# Minibinder design against a Hymenobacteraceae kinase

The target is a non-specific serine/threonine protein kinase from Hymenobacteraceae, possibly a single domain of it.

Target sequence: MNNSIRISCDLTNLIEVRNFVREFLMPYALTENEVNLIVFAVDEISANLIIHANQKDNSKYIYLTITKEQNSFIFELSDQGVFFDGNTLDDPNLKHIIQIGQKGGIGLAMVKRIVDKLEFTTNDKGMNICRIQVTI

Starting binder: DLTEEEEDKRIRLIAIFLALAIEKIQTGEIKTMDEMYEEFEKFIEENMDKSDEEIEKLMKEYGVDYLDL

Backbone model:
């Protein structure tokens, strides 16, 4: 089974990400509601990386790897673009709600409501890494 | 600039919208981020004129009023 996909940074490629995630999840006993939420979350993060980290430069790539651990799915997205620091939406206070109401923040707020863990880091080799954890 | 009252109302509406959007994503009524942003703008426009009492009813319906304020 293939657990990784590479896409160029073109928004028309998001359908490939959505299909890959749905196909990976298909053999597990997830409800349609659960699959829809997971696909939406991975799709939103992928879109943010294409737009904000890589400026829709289709000579650049995003890598998605999916791992099943005991009772969790791990989605790891990586790229070599500009670091997109989505960690700043961890604070649920009044200020974050106002920022979400301005168009740019609402997608990440949705992702944080859907997933159990969302973390943005970089590694020693200059790769940006977004790690999504969904517990079943 | 929004008044303090208008800002407060907007915050409550955003909290309500986040809860209802989860349901719509689950059912497939919202499939993409573009659809979600369209629904968001419509929701805000349609509800900014509601009274505080009407908004509190919506908050209770979606279970958001105690955690987001």
């Amino acid at each position: 089974m293939n657990n990784s996909i590479r896409i160029s940074c073109d928004l028309t490629n998001l359908i490939e990400v959505r299909n890959f995630v749905r196909e990976f999840l298909m053999p597990y006993a997830l409800t349609e509601n659960e699959v829809n939420l997971i696909v939406f979350a991975v799709d939103e993060i992928s879109a943010n990386l294409i737009i904000h980290a890589n400026q829709k430069d289709n000579s650049k790539y995003i890598y998605l790897t999916i791992t099943k651990e005991q009772n969790s799915f791990i989605f790891e997205l990586s790229d070599q673009g500009v670091f997109f620091d989505g960690n700043t939406l961890d604070d649920p206070n009044l200020k974050h709600i106002i920022q979400i109401g301005q168009k740019g923040g609402i997608g990440l707020a949705m992702v944080k409501r859907i997933v159990d863990k969302l973390e943005f880091t970089t590694n020693d080799k200059g790769m940006n890494i977004c790690r999504i954890q969904v517990t079943i | 600039d929004l008044t303090e009252e208008e800002e407060d109302k907007r915050i409550r509406l955003i909290a309500i919208f986040l809860a209802l959007a989860i349901e719509k994503i689950q059912t497939g009524e919202i499939k993409t981020m573009d659809e979600m942003y369209e629904e968001f703008e419509k929701f805000i426009e349609e509800n900014m004129d509601k009274s505080d009492e009407e908004i509190e009813k919506l908050m209770k319906e979606y279970g958001v009023d105690y955690l987001d304020l």

None of these binders has been made or assayed, so every structure and binding outcome here is computed rather than measured.

## Trial 1: Thr27Tyr

Thr27Tyr leaves predicted affinity flat, and the starting design remains the incumbent. On the binder's first helix, Thr27 only grazes target Asn33 and Asn36. The larger tyrosine settles against Asn33, while binder Ile11 picks up target Lys95 and binder Ile22 picks up target Arg113. An aromatic ring laid against a polar amide probably buries too little nonpolar surface to matter.

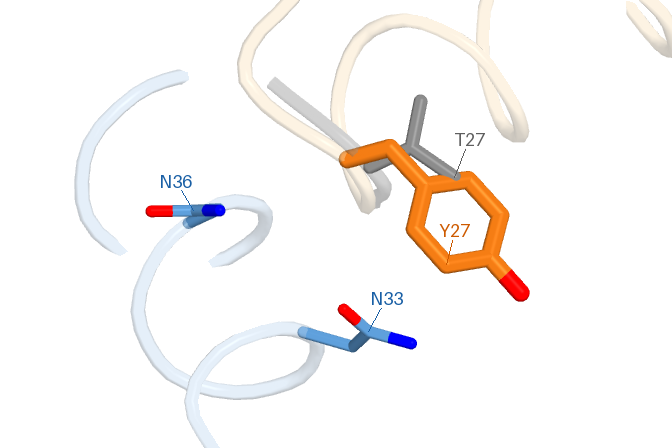
Thr27Tyr beside target Asn33 and Asn36, with the old side chain in gray, the new one in orange and target residues in blue. Each close-up shows one of several predicted models, with close polar atoms joined by dashes; a bond that most other predictions lack is treated as absent in the text.

## Trial 2: Gln26Met

For Gln26Met, the predicted binding verdict is neutral, so the incumbent stands. Both side chains at this first-helix position lie against target Asn33 and Leu37. The hydrogen bond to target Asn36 comes from the binder's backbone, so it survives the loss of the glutamine amide. Farther away, binder Ile11 moves from target Ile98 to Gln99, binder Arg10 hydrogen-bonds to the Gln99 backbone, and binder Ile14 reaches target Ile106, with no net benefit.

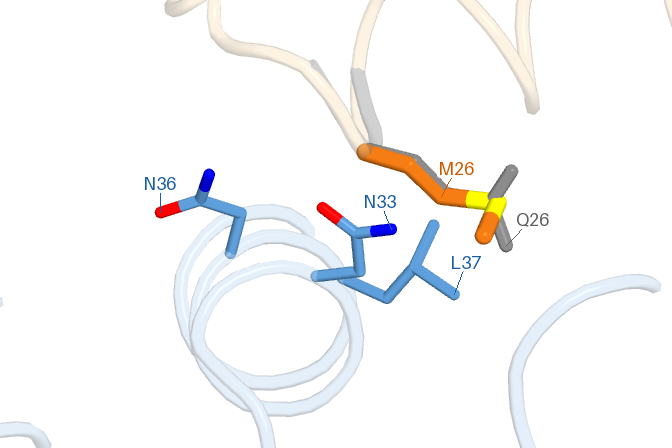
Gln26Met with target Asn33, Asn36 and Leu37.

## Trial 3: Phe40Arg

With Phe40Arg, predicted binding comes out weaker than for the incumbent, and the change is dropped. Binder Phe40, on the second helix, rests on target Ile106. Arginine gives that up for a hydrogen bond to the backbone of target Gly101. The first helix also rearranges its contacts, with binder Leu18 leaving target Arg113 for Ile98 and binder Ile11 leaving Ile98 for Gln102. The likely lesson is that a polar bond does not repay the loss of hydrophobic cover on Ile106.

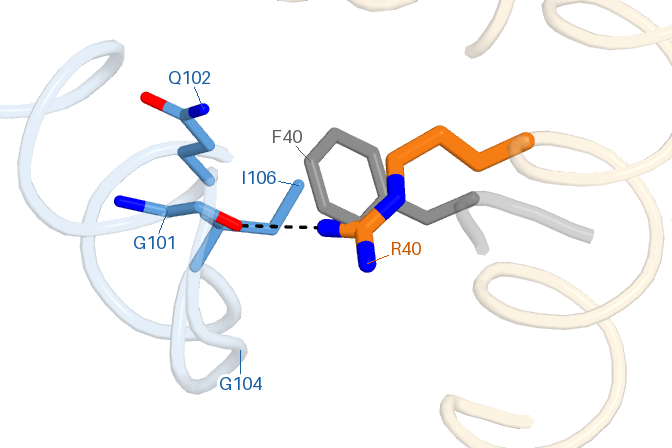
Phe40Arg with target Gly101, Gln102, Gly104 and Ile106.

## Trial 4: Leu18Glu

The Leu18Glu variant is predicted to be neither a better nor a worse binder than the incumbent, and is not kept. Leu18, on the binder's first helix, touches target Ile106, Met110 and Arg113. Glutamate still reaches Ile106 and Arg113 and forms a salt bridge with the latter, but both it and binder Ile22 lose touch with Met110. The charge pair appears to roughly offset the lost nonpolar packing.

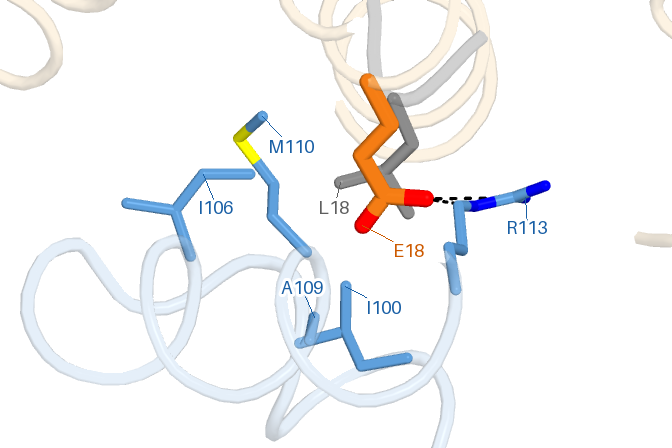
Leu18Glu with target Ile100, Ile106, Ala109, Met110 and Arg113.

## Trial 5: Thr32Ser

Predicted affinity holds level with Thr32Ser, and the incumbent is unchanged. Binder residue 32 sits in the loop just before the second helix, where threonine and serine alike only brush target Phe40. Serine keeps the hydroxyl and sheds a methyl group that seems to contribute little in this pose.

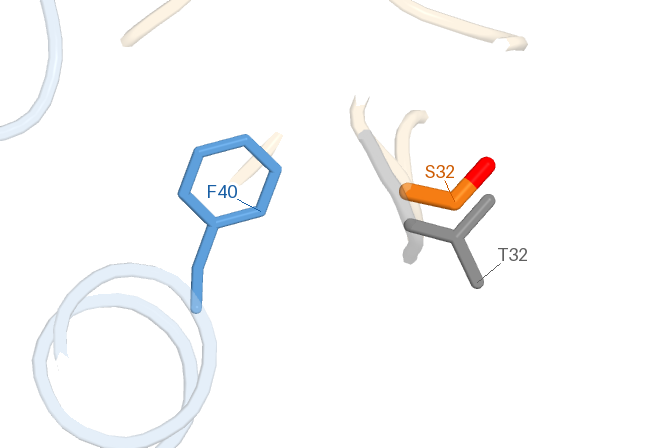
Thr32Ser beside target Phe40.

## Trial 6: Met36Phe

On Met36Phe, the computed binding verdict is favorable, and this variant becomes the incumbent. From the binder's second helix, Met36 reaches into a hydrophobic patch formed by target Phe40, Ile106 and Met110. Phenylalanine keeps the same partners, so the gain plausibly comes from fit: a rigid, flat ring may fill the space better than a flexible chain. In addition, binder Ile14 now meets target Ile106, and the backbone of binder Met33 hydrogen-bonds to target Asp43.

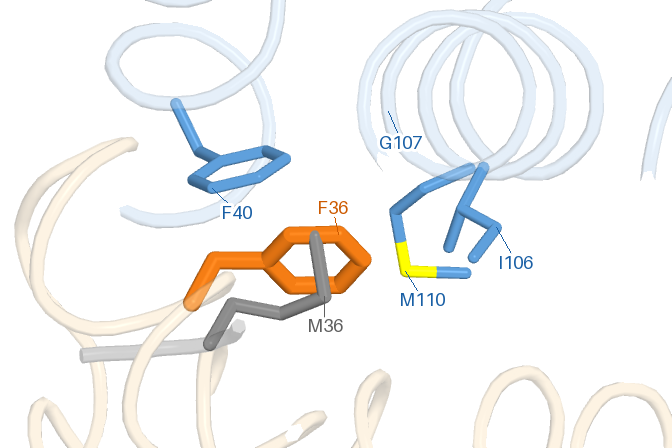
Met36Phe with target Phe40, Ile106, Gly107 and Met110.

## Trial 7: Ile22Leu + Gln26Arg

With Ile22Leu + Gln26Arg, modelled binding comes out stronger than for the incumbent, and both changes are carried forward alongside Phe36. Both lie on the binder's first helix. Ile22 touches target Leu37 and Met110, whereas leucine keeps only Met110. Arg26 does what glutamine did, lying against target Asn33 and Leu37 with its backbone bonded to Asn36. These contacts do not explain the gain, and neither change can be credited alone.

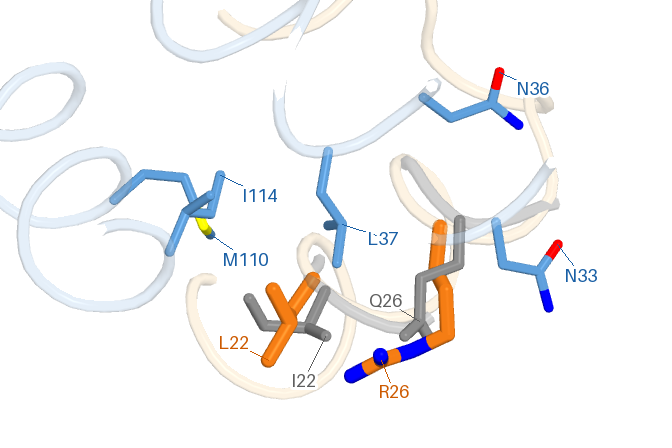
Ile22Leu + Gln26Arg with target Asn33, Asn36, Leu37, Met110 and Ile114.

## Trial 8: Glu41Asp

In the predictions, the Glu41Asp variant looks no better and no worse a binder than the incumbent, which stays. Glu41, on the binder's second helix, has no lasting contact with the target. The shorter aspartate forms a salt bridge with target Lys103. Such a pair, if exposed, competes with water and restricts a flexible lysine, which may be why it earns nothing.

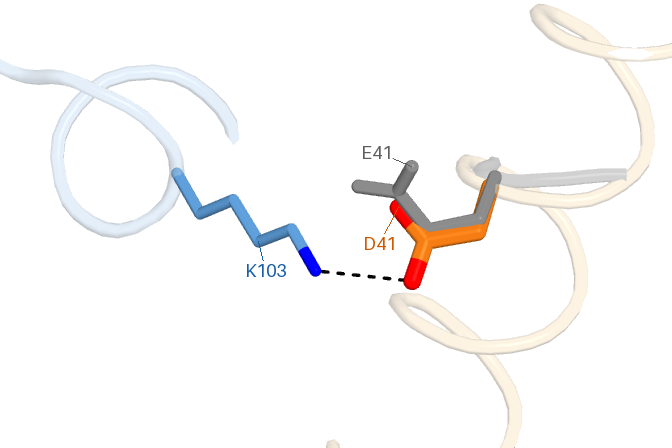
Glu41Asp beside target Lys103.

## Trial 9: Ala21Gly + Met33Ile

Ala21Gly + Met33Ile registers as flat in predicted affinity, and neither change is kept. On the binder's first helix, residue 21 barely reaches target Met110 as either alanine or glycine. At the start of the second helix, Met33 touches target Ala47 and bonds through its backbone to Asp43. Isoleucine keeps that bond and spreads across target Leu14, Phe40, Asp43, Glu44 and Ala47. Binder Leu18 also gains target Ile106, and binder Leu22 gains Ile114.

Broader contact brings no advantage here. Glycine may destabilize the helix enough to cancel a gain, or a nonpolar group may suit the acidic neighbors poorly, but the pair cannot separate these explanations.

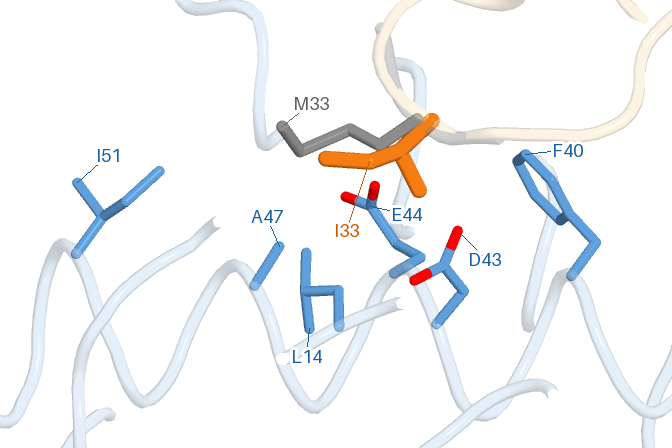
Met33Ile with target Leu14, Phe40, Asp43, Glu44, Ala47 and Ile51.

## Trial 10: Met33Ser

Looking at Met33Ser, the predicted verdict on binding is favorable, making this the new incumbent. Serine gives up methionine's contact with target Ala47 but retains the backbone hydrogen bond to Asp43. It also sits against target Glu44 and hydrogen-bonds to it. A small hydroxyl seems a better match for these carboxylates than a nonpolar side chain, consistent with the lack of gain from the isoleucine-containing variant in trial 9.

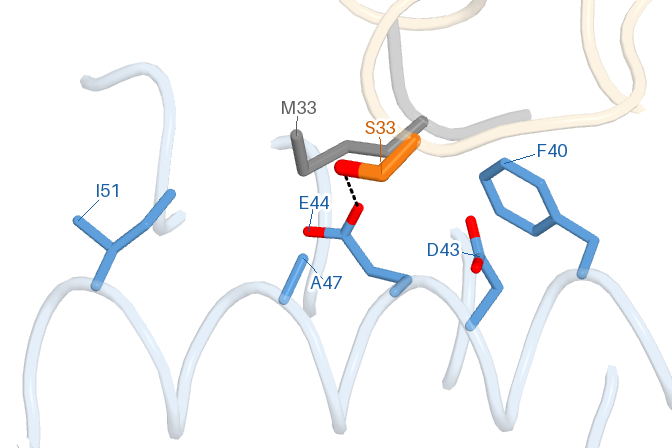
Met33Ser with target Phe40, Asp43, Glu44, Ala47 and Ile51.

## Trial 11: Thr32Ile + Glu41His

With Thr32Ile + Glu41His, binding is predicted to be far weaker than for the incumbent, and both changes are discarded. In the incumbent, the binder's loop residue Thr32 lies against target Arg18, while binder Glu41 has no regular partner. The variant cannot be placed reliably on the target, so there are no new contacts to interpret. Isoleucine removes a hydroxyl that may help start the second helix, and histidine removes a negative charge from that helix. Either or both could be responsible.

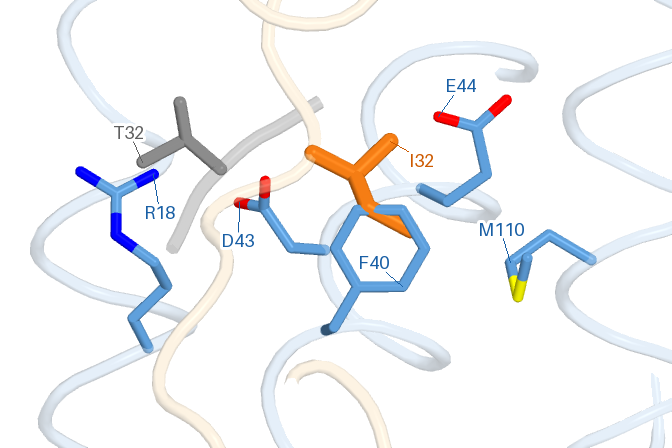
Thr32Ile, with the variant laid onto the earlier design's pose, near target Arg18, Phe40, Asp43, Glu44 and Met110.

## Trial 12: Arg26Val

The Arg26Val variant is expected to bind neither better nor worse than the incumbent, so arginine stays. Valine is short, branched and uncharged, yet it holds the same contacts with target Asn33 and Leu37 and the same backbone bond to Asn36. This suggests that arginine's length and charge are dispensable at this binder position.

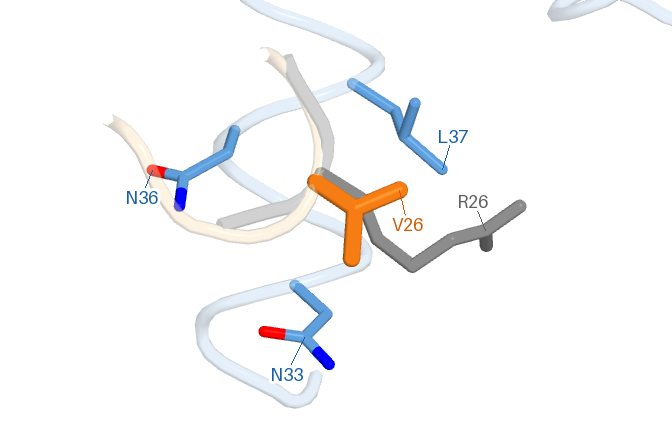
Arg26Val with target Asn33, Asn36 and Leu37.

## Trial 13: Asp68Arg

Computed affinity is flat for Asp68Arg, and the incumbent carries on. Residue 68 lies in the binder's C-terminal tail and makes no persistent target contact as either aspartate or arginine. With no partner to attract or repel, even a charge reversal appears to go unnoticed.

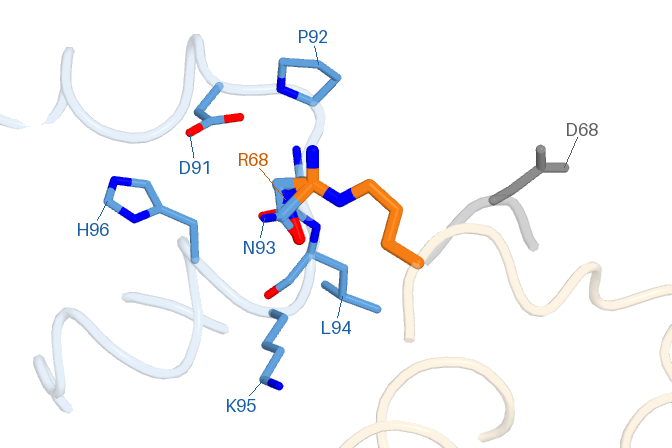
Asp68Arg, with the old binder laid onto the new pose, shown with target Asp91 through His96.

## Trial 14: Ala21Val + Thr32Met

For Ala21Val + Thr32Met, the predicted binding verdict is strongly unfavorable, and the pair is rejected. In the incumbent, binder Ala21 skims target Met110 and binder Thr32 leans on target Arg18. Neither replacement holds a stable contact, the binder shifts on the target, and binder Leu18 loses target Arg113.

Valine may crowd the first helix, or methionine may disturb the loop. Both this trial and trial 11 remove the hydroxyl that the harmless Thr32Ser retained. That casts suspicion on position 32, although each includes a second change.

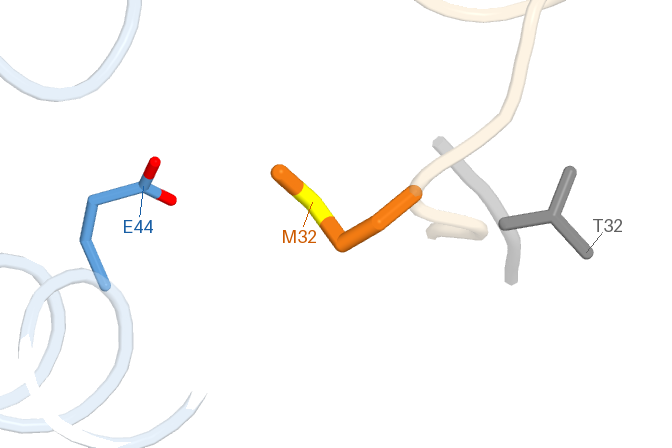
Thr32Met, with the old binder laid onto the new pose, near target Glu44.

## Trial 15: Phe36Trp

With Phe36Trp, modelled binding comes out much weaker than for the incumbent, so phenylalanine is retained. Binder Phe36 nestles among target Phe40, Ile106, Gly107 and Met110. Tryptophan keeps only Met110, and the binder moves. Binder Ile14 loses target Ile98 and Ile106, and binder Ile25 loses Met110. New contacts from binder Glu7, Ile11 and Leu22, to target Ile98, Ile97 and Arg113 respectively, do not compensate. The site seems to have a size limit: phenylalanine improves on methionine, but the double ring is probably too bulky to seat.

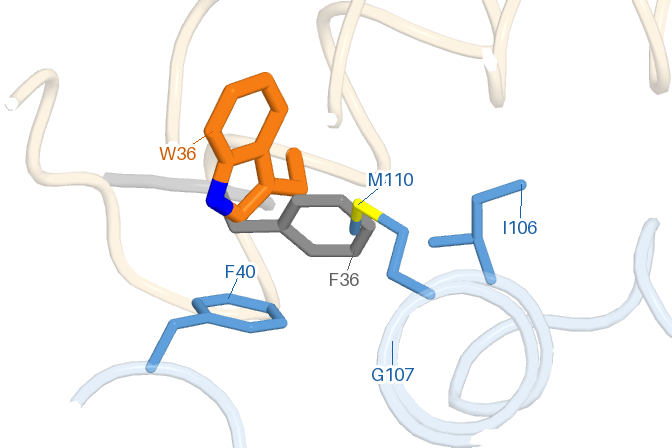
Phe36Trp with target Phe40, Ile106, Gly107 and Met110.

## Trial 16: Arg26Tyr

The Arg26Tyr variant looks about as good a binder as the incumbent in the predictions, and is not adopted. Tyrosine again lies on target Asn33 and Leu37, with the backbone bond to Asn36 intact. Unlike binder position 36, this site accepts extra ring bulk without penalty, perhaps because much of the side chain can point into solvent.

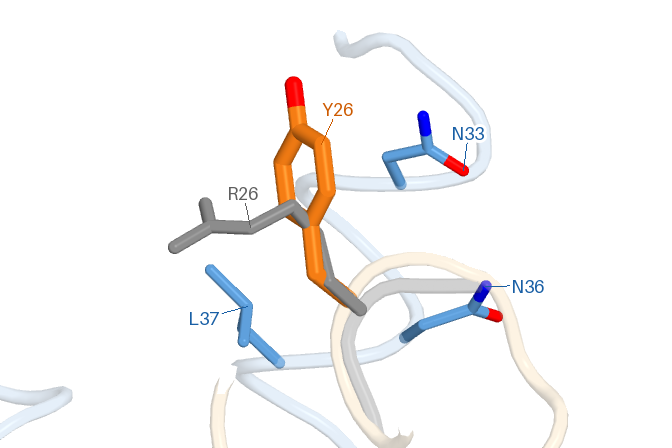
Arg26Tyr with target Asn33, Asn36 and Leu37.

## Trial 17: Arg26Met

Arg26Met leaves expected affinity level, and the incumbent stands. Methionine preserves the contacts with target Asn33 and Leu37 and the backbone bond to Asn36. Since it also matched glutamine in trial 2, side-chain identity seems to matter little here. That points indirectly to Ile22Leu as the source of the gain in trial 7, though that change is never tried alone.

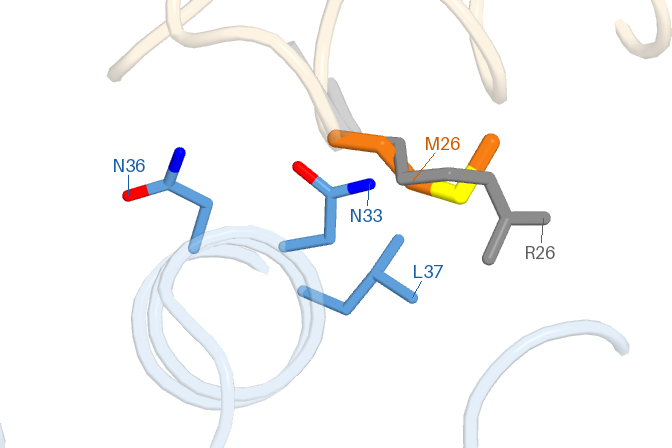
Arg26Met with target Asn33, Asn36 and Leu37.

## The best design

The best design comes from trial 10 and carries Ile22Leu + Gln26Arg + Met33Ser + Met36Phe. It is predicted to bind far better than the starting design, and its interface is modelled with confidence.

Final binder: DLTEEEEDKRIRLIAIFLALALEKIRTGEIKTSDEFYEEFEKFIEENMDKSDEEIEKLMKEYGVDYLDL

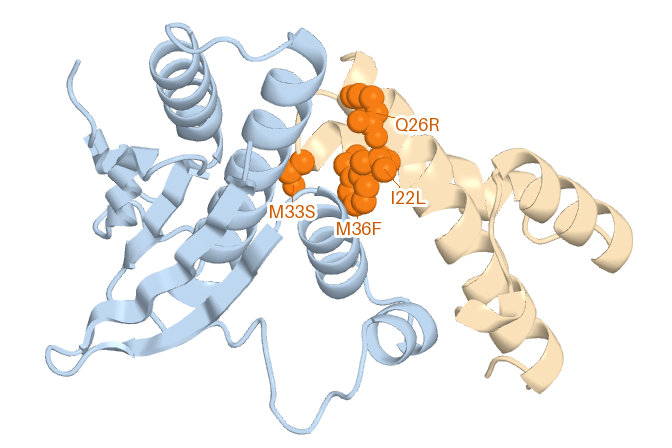
The whole final complex, with the target in pale blue, the binder in pale orange and the side chains that differ from the start as orange spheres.

## What this target wants

The predictions favor close hydrophobic cover of target Phe40, Ile106 and Met110. Phenylalanine is the best fit tried at binder position 36, and binder Phe40 is worth keeping on Ile106. The first helix extends this surface with aliphatic side chains: Ile11 and Ile14 meet target Ile98, Leu18 and Leu22 meet Met110, and Ile25 spans Leu37, Phe40 and Met110. Position 18, beside target Arg113, also tolerates glutamate.

At target Asp43 and Glu44, the predictions favor a small hydrogen-bonding residue, serine, at binder position 33, and binder Tyr37 also bonds to Glu44. Binder position 26 supplies a backbone bond to target Asn36 and accepts varied side chains. Threonine or serine is the cautious choice at binder position 32.

The predictions argue against tryptophan at binder position 36, arginine at 40, and the pairs Thr32Ile + Glu41His and Ala21Val + Thr32Met. Added salt bridges and the charge reversal in the tail bring no predicted gain.